Nanobody variants against an Hpt domain-containing protein

Target, an Hpt domain-containing protein: MDKTMVLELPEALSRADGDQDFVLTLAELFLQESQKGAEAIRAALDRQDGAGLAAAAHKLKGSAMELCLPRLFESVKRLEELARRGELGEASSACADVEARLAEAHAALRDLIAGGFPS

Starting nanobody, numbered sequentially along the chain: DVQLVESGGGLVQPGGSLRLSCAASGFTSSIAAMGWFRQAPGKEREFIGAIRWLGGRIHYAVSEKGRFTISRDNSKNTLYLQMNSLRPEDTAVYYCAAPVRINIRVRERDSYSYWGQGTLVTVSS

The predicted pose of the binder on its target:
């Protein structure tokens, strides 16, 4: 997997005005909180709660946007749209895709935290 | 309801100092950042500087290096602007602003969603 397609690090740094420590702080916060977001998504799907699913997806989508995680962002955006339309039959597959994109985002962010910024 | 209230403006002589305050209230989540802008007559709103609440890093406009200092009160959602060596060209309405998102471009006016009413600073003899 090309990790630059998972995390658009140049864009994340550009938004932060070059502040690497801020980007690392966002990465650590995301690692700590995004699992709760994924759990909220799955719980809402299990309840067939379309409004709750859309709300949980919307929150994770915002976090993906702030850290420039385009693959995760698009997967969560699709899930949110399905939830708002009440298309919960397709939401199960979309949720699995979100979970897969979240796992690859976690790997990329852990690598960033351990290895630091490319020079 | 989110509110930003600037205070501390007034008339000051050239070479003088002034300290502005911005009190933030009504946020349902942690404030992501706060910034200072100013608008002189006939000009567009100009970035002065900002602080990201997470991590506390301060960003200044390139042109404002050395005369203005931004600080915050950690026990309150209050931002300060200390202005020294004031010149007539600093005459402007000074605005406090805050965004709704965390990773925003702090120098860009369009990143900010909440604005105070402004406080007037006049630098004149």
């Amino acid at each position: 997997m090309d990790k630059t397609m998972v995390l658009e690090l140049p864009e994340a740094l550009s938004r932060a005005d070059g502040d690497q420590d801020f980007v690392l702080t966002l990465a650590e916060l995301f690692l700590q909180e995004s699992q709760k977001g994924a759990e909220a998504i799955r719980a809402a799907l299990d309840r067939q709660d379309g409004a709750g699913l859309a709300a949980a997806a919307h929150k994770l989508k915002g976090s993906a946007m702030e850290l420039c995680l385009p693959r995760l962002f698009e997967s969560v955006k699709r899930l949110e749209e399905l939830a708002r339309r009440g298309e919960l039959g397709e939401a199960s597959s979309a949720c699995a895709d979100v979970e897969a994109r979240l796992a690859e985002a976690h790997a990329a962010l852990r690598d960033l935290i351990a290895g630091g910024f490319p020079s | 309801d989110v509110q930003l209230v600037e205070s501390g403006g007034g008339l000051v002589q050239p070479g003088g100092s002034l300290r502005l305050s911005c009190a933030a209230s009504g946020f349902t989540s942690s404030i992501a950042a706060m910034g200072w802008f100013r608008q002189a007559p006939g000009k567009e709103r100009e970035f002065i500087g900002a602080i990201r609440w997470l991590g506390g890093r301060i960003h200044y406009a390139v042109s404002e290096k050395g005369r203005f200092t931004i600080s915050r009160d950690n026990s309150k959602n209050t931002l300060y602007l200390q202005m020294n060596s004031l010149r007539p060209e600093d005459t402007a309405v000074y605005y406090c602003a805050a965004p709704v998102r965390i990773n925003i471009r702090v120098r860009e006016r369009d990143s900010y969603s909440y604005w105070g009413q402004g406080t007037l600073v006049t630098v004149s003899s």

All structures and binding outcomes here are predictions, and none has been checked by experiment.

Trial 1. The way I see it, H59->Q with R107->Q is a predicted loss for binding against the starting baseline. Both original residues hold target D17, H59 from CDR2 by a hydrogen bond and R107 from CDR3 by a salt bridge. Glutamine cannot replace the charge pairing, but the variant has no reliable pose and the two effects cannot be separated. The baseline stays.

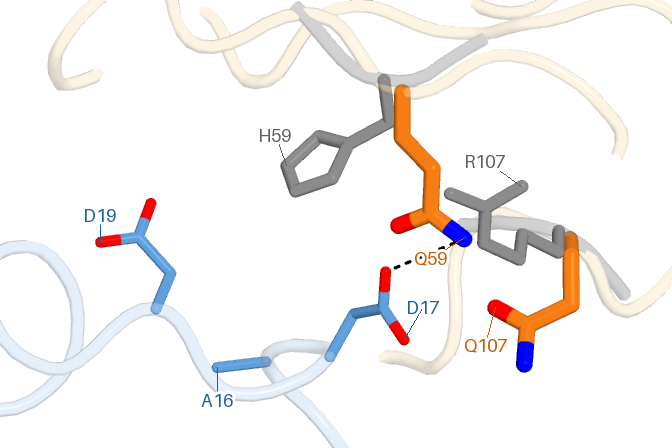
H59->Q and R107->Q near target A16, D17 and D19, with old side chains gray, new ones orange and target residues blue. Each close-up shows one of several predicted models, with close polar atoms joined by dashes; some don't hold up in repeat predictions, and the text doesn't count them.

Trial 2. When R52->Q is applied, modelled contact with the target weakens. In CDR2, R52 hydrogen-bonds to the backbone of target R15 and lies against target F22. The shorter glutamine may be unable to do both, though its placement is too uncertain to tell. R52 stays.

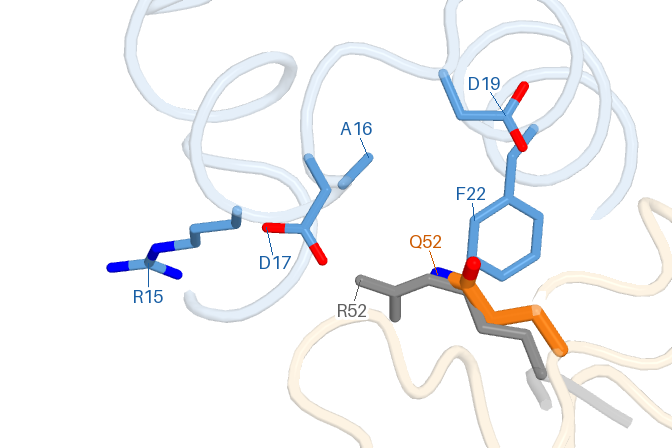
R52->Q beside target R15, A16, D17, D19 and F22.

Trial 3. After R107->N, the predicted affinity for the target is lower. A short, neutral asparagine cannot keep the salt bridge to target D17, and no dependable pose emerges. With binder H59 untouched this time, the result suggests that R107 matters in its own right. The mutation is dropped.

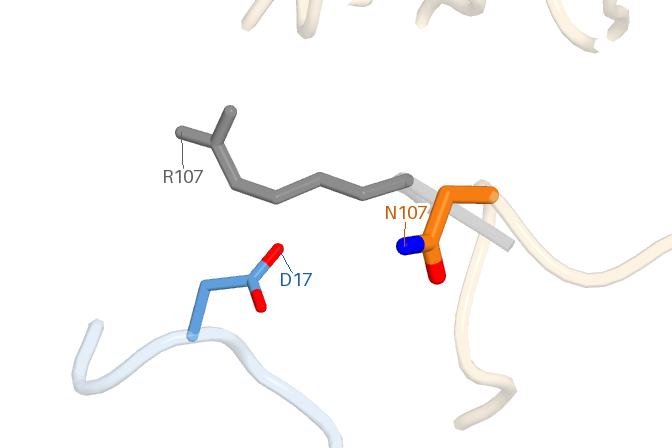
R107->N beside target D17.

Trial 4. According to the prediction, the variant with H59->Y and N103->D binds worse than the baseline. N103 in CDR3 sits among target R15, F22, L26 and E66 and hydrogen-bonds to the E66 backbone. Aspartate would bring negative charge into a partly greasy site beside a glutamate, while tyrosine could disturb the bond to target D17. Without a trustworthy pose, either may be responsible, and neither is kept.

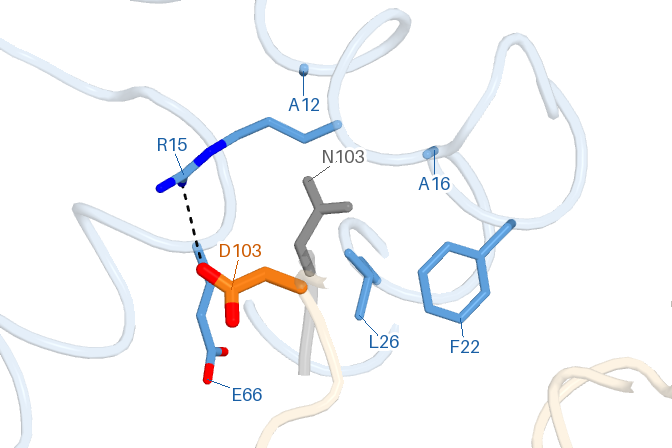
N103->D among target A12, R15, A16, F22, L26 and E66.

Trial 5. Quick pass on P99->A with I102->G: seems binding-neutral in the prediction. Both lie in CDR3, where position 99 has no lasting target contact either way. Glycine gives up the packing of I102 against target F22 and E66 but keeps its backbone hydrogen bond to E66. Binder N103 gains bonds to the backbone of target A12 and A16, which may compensate. The baseline is unchanged.

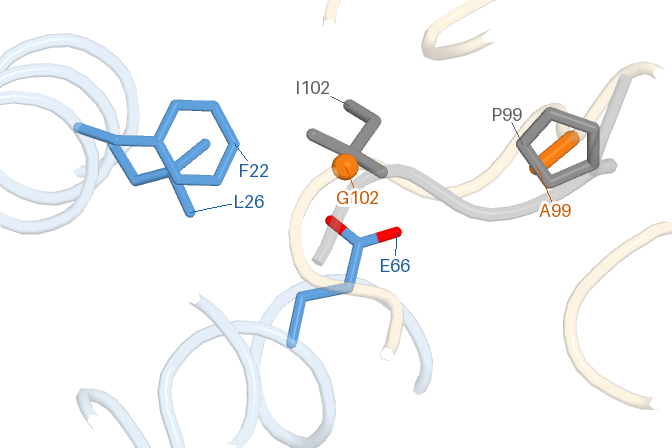
I102->G and P99->A, with target F22, L26 and E66.

Trial 6. Predicted affinity for the R105->I variant goes down. In CDR3, R105 forms a salt bridge with target E11 and hydrogen-bonds to target S14, although it also rests against the like-charged target R15. Losing those polar links probably costs more than removing the repulsion saves, but the variant cannot be placed reliably. R105 stays.

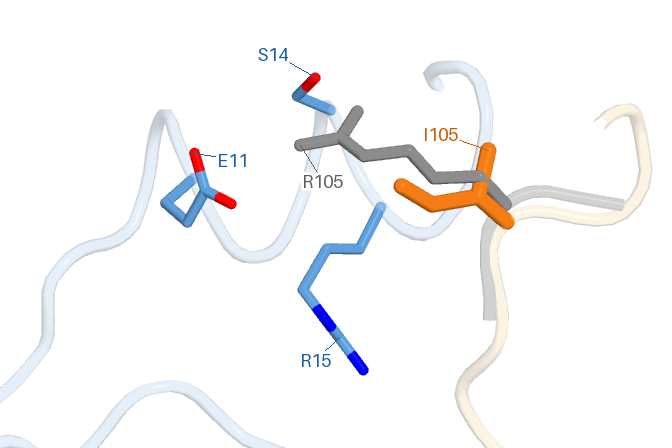
R105->I beside target E11, S14 and R15.

Trial 7. The way I see it, R101->F is a predicted gain for binding. R101 in CDR3 only grazes target M65 and E66, whereas phenylalanine, in a shifted pose, settles against target L29, F30, E33, K59 and S63. Binder V100 picks up target K59, and I102 picks up target F30 and S63. This added packing appears to outweigh losses in CDR2, where R52 and H59 give up their hydrogen bonds and L54 leaves target F22. F101 enters the baseline.

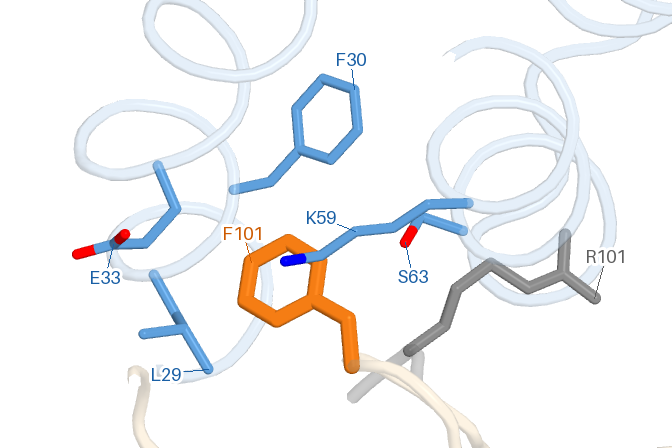
R101->F with target L29, F30, E33, K59 and S63, the old binder laid onto the new pose.

Trial 8. When I102->R is applied, contact with the target is expected to strengthen greatly. Isoleucine touches target L26, F30 and S63. Arginine keeps L26, forms salt bridges with target E33 and E66, and bonds to E66 through its backbone. Its long stem and charged tip seem well matched to a hydrophobic patch flanked by acids. The pose shifts again: binder R52 regains the target R15 backbone and L54 meets target F22 and L26, while V100 leaves target K59 and F101 leaves target L29 and F30. R102 joins the baseline.

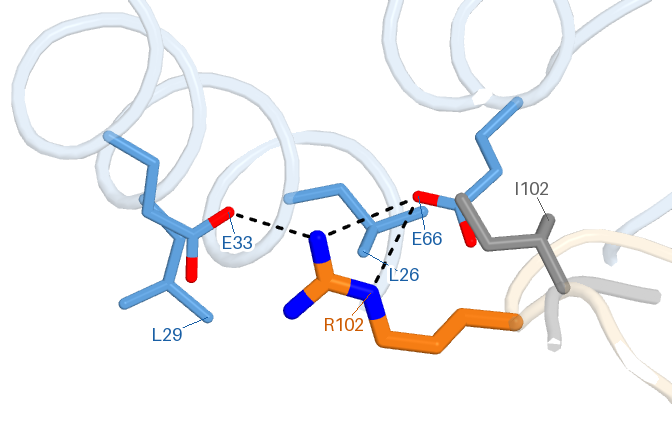
I102->R with target L26, L29, E33 and E66, the old binder laid onto the new pose.

Trial 9. After R102->L, the computed affinity is much lower. Leucine lies against target F30, S63 and E66 but cannot form salt bridges. As the pose moves, binder F101 returns to target L29 and F30, R52 trades the target R15 backbone for a salt bridge with D19, and L54 loses target F22 and L26. Hydrophobic packing seems a poor substitute for charge at 102, and the baseline stands.

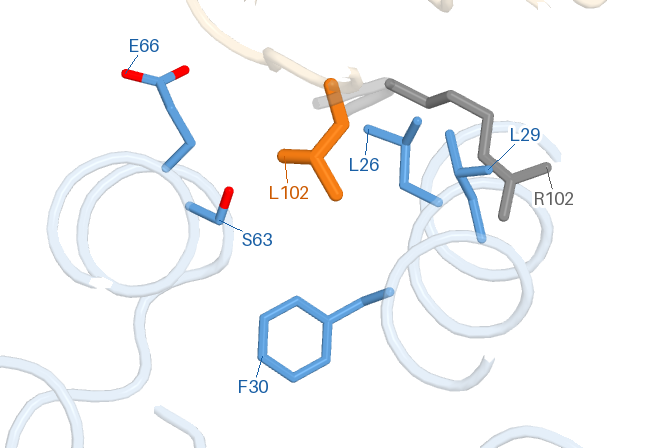
R102->L with target L26, L29, F30, S63 and E66, the old binder laid onto the new pose.

Trial 10. According to the prediction, the I104->D variant binds far worse than the baseline. I104 in CDR3 only brushes target R15, and aspartate forms a salt bridge with it, so the contacts do not explain the result. A new charge pair is no guarantee of improvement. The mutation is dropped.

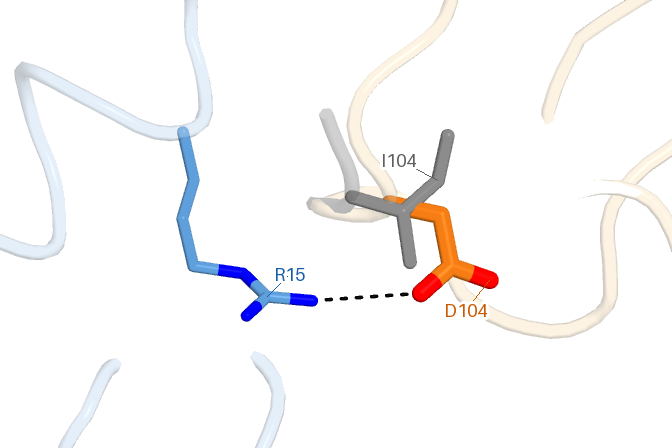
I104->D beside target R15.

Trial 11. Quick pass on R102->N: seems to hurt predicted binding. Asparagine preserves the packing against target L26 and E66 and the backbone bond, and its side chain hydrogen-bonds to E66. Both salt bridges are gone, however. Isoleucine, leucine and asparagine all trail arginine here, which points to positive charge and reach as the likely advantage. R102 stays.

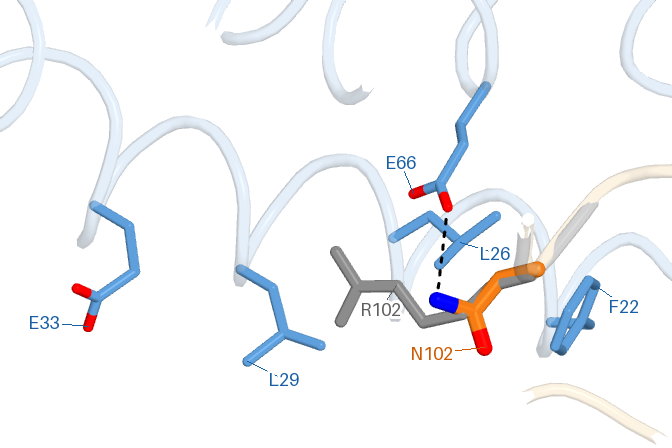
R102->N among target F22, L26, L29, E33 and E66.

Trial 12. Predicted affinity for the variant with R52->D and N103->R goes down sharply. In the baseline, R52 bonds to the target R15 backbone and touches A16 and F22, while binder N103 bonds to the backbone of target A12, A16 and E66. Aspartate may be repelled by target D17 and D19, and arginine may overfill the site at 103. No credible pose distinguishes these ideas, and both mutations are dropped.

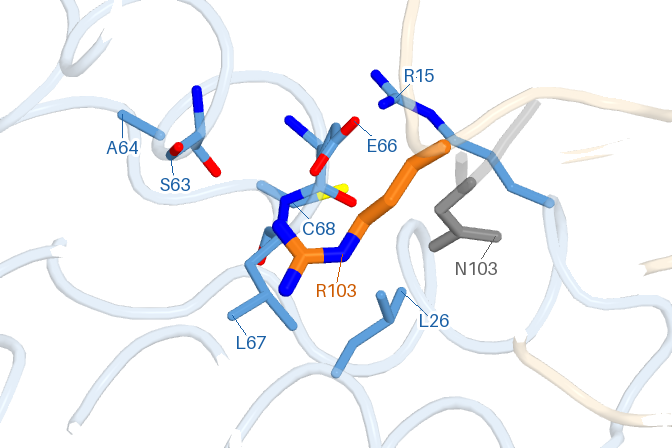
N103->R near target R15, L26, E66 and L67, the variant laid onto the earlier design's pose.

Trial 13. The way I see it, R52->W with I104->W is a large predicted loss for binding. Both positions adjoin target R15, with R52 bonding to its backbone and I104 making only light contact. Two bulky rings could crowd this area, but the pose is unresolved and neither mutation is tested alone. The baseline stays.

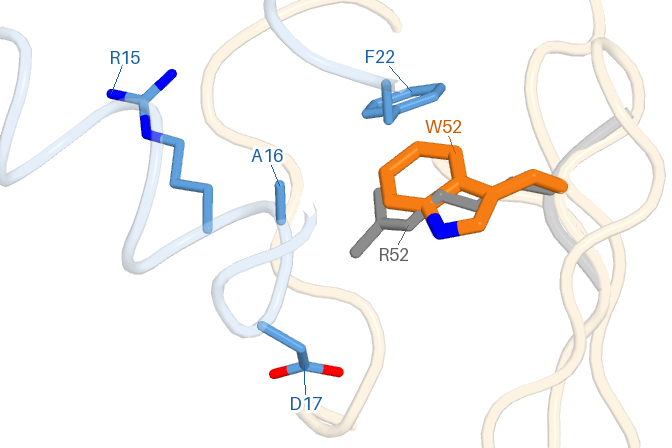
R52->W near target R15, A16, D17 and F22, the variant laid onto the earlier design's pose.

Trial 14. When L54->N and N103->P are applied, contact with the target is expected to weaken greatly. Binder L54 covers target F22, T25, L26 and L29, a largely nonpolar surface that probably suits asparagine poorly. Proline removes the hydrogen-bond donors of N103 and restricts the CDR3 backbone. Either change could account for the lack of a reliable pose, and neither is kept.

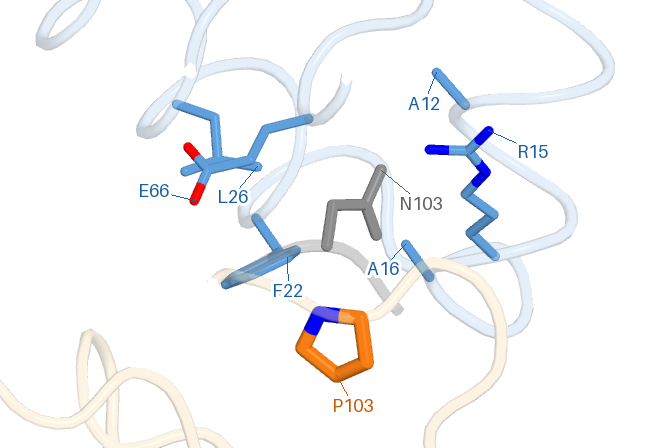
N103->P near target A12, R15, A16, F22, L26 and E66, the variant laid onto the earlier design's pose.

Trial 15. After N103->L with I104->V, the predicted affinity is higher. Leucine gives up asparagine's hydrogen bonds but keeps the packing against target R15, F22, L26 and E66 and extends it to A12, A16 and L67. V104, like isoleucine, only skims target R15, and binder L54 loses target L26 and L29. Better filling of a mostly hydrophobic pocket is a plausible reason, though the credit belongs to the pair. Both enter the baseline.

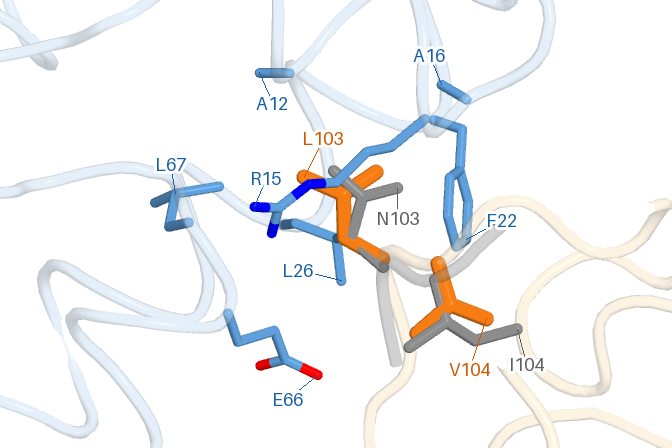
N103->L and I104->V with target A12, R15, A16, F22, L26, E66 and L67.

Trial 16. According to the prediction, the L54->W variant binds worse than the baseline. Tryptophan keeps leucine's contacts with target F22 and T25 and adds L29. Meanwhile, binder R52 gains a salt bridge to target D17 and binder H59 loses its hydrogen bond there. The larger ring may unsettle CDR2, but these mixed changes give no clear cause. L54 stays.

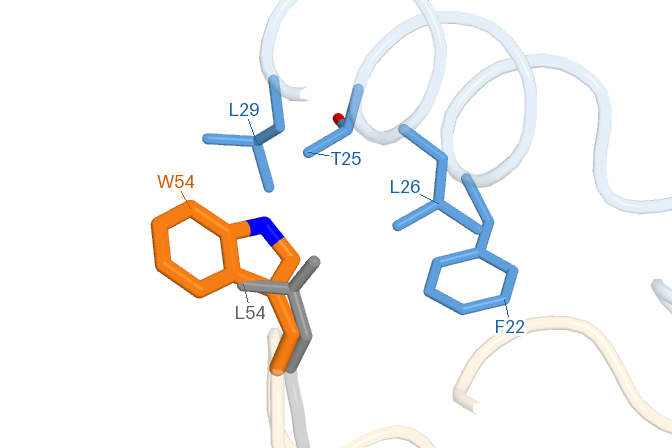
L54->W beside target F22, T25, L26 and L29.

The best design overall comes from trial 15 and carries R101->F, I102->R, N103->L and I104->V. Its interface is modelled with confidence, and it is predicted to bind far better than the start.

Final nanobody: DVQLVESGGGLVQPGGSLRLSCAASGFTSSIAAMGWFRQAPGKEREFIGAIRWLGGRIHYAVSEKGRFTISRDNSKNTLYLQMNSLRPEDTAVYYCAAPVFRLVRVRERDSYSYWGQGTLVTVSS

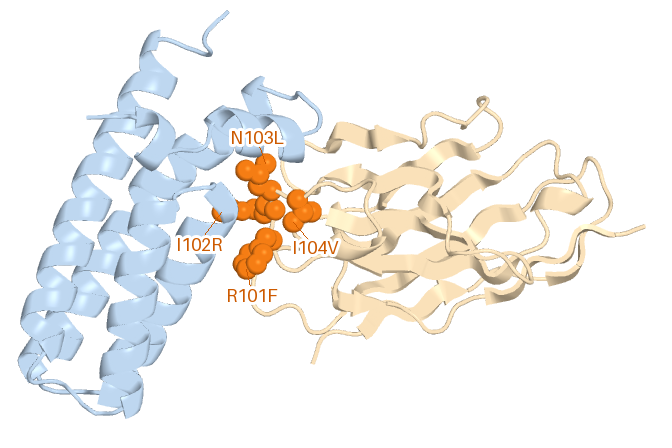
The whole final complex, with the target pale blue, the binder pale orange and side chains that differ from the start as orange spheres.

Against this target, the predictions favor a CDR3 that combines hydrophobic packing with well-placed positive charge. The clearest preference is for arginine at 102, bridging target E33 and E66. Beside it, phenylalanine at 101 ends up against target G62, M65 and E66. Leucine at 103, tested only together with valine at 104, fills the pocket lined by target A12, A16, F22, L26 and L67.

Around this core, the predictions favor keeping binder R52 on the target R15 backbone and F22, binder R105 on target E11 and S14, and binder R107 on target D17. Leucine at 54 suits target F22 and T25. Binder H59 and R57 also engage target D17 and D19 respectively, although neither is tested alone. The changes to avoid are neutral replacements like those tried for the arginines at 52, 102, 105 and 107, aspartate at 104 and tryptophan at 54. Charged residues or proline at 103 also look unfavorable, on the weaker evidence of paired mutations.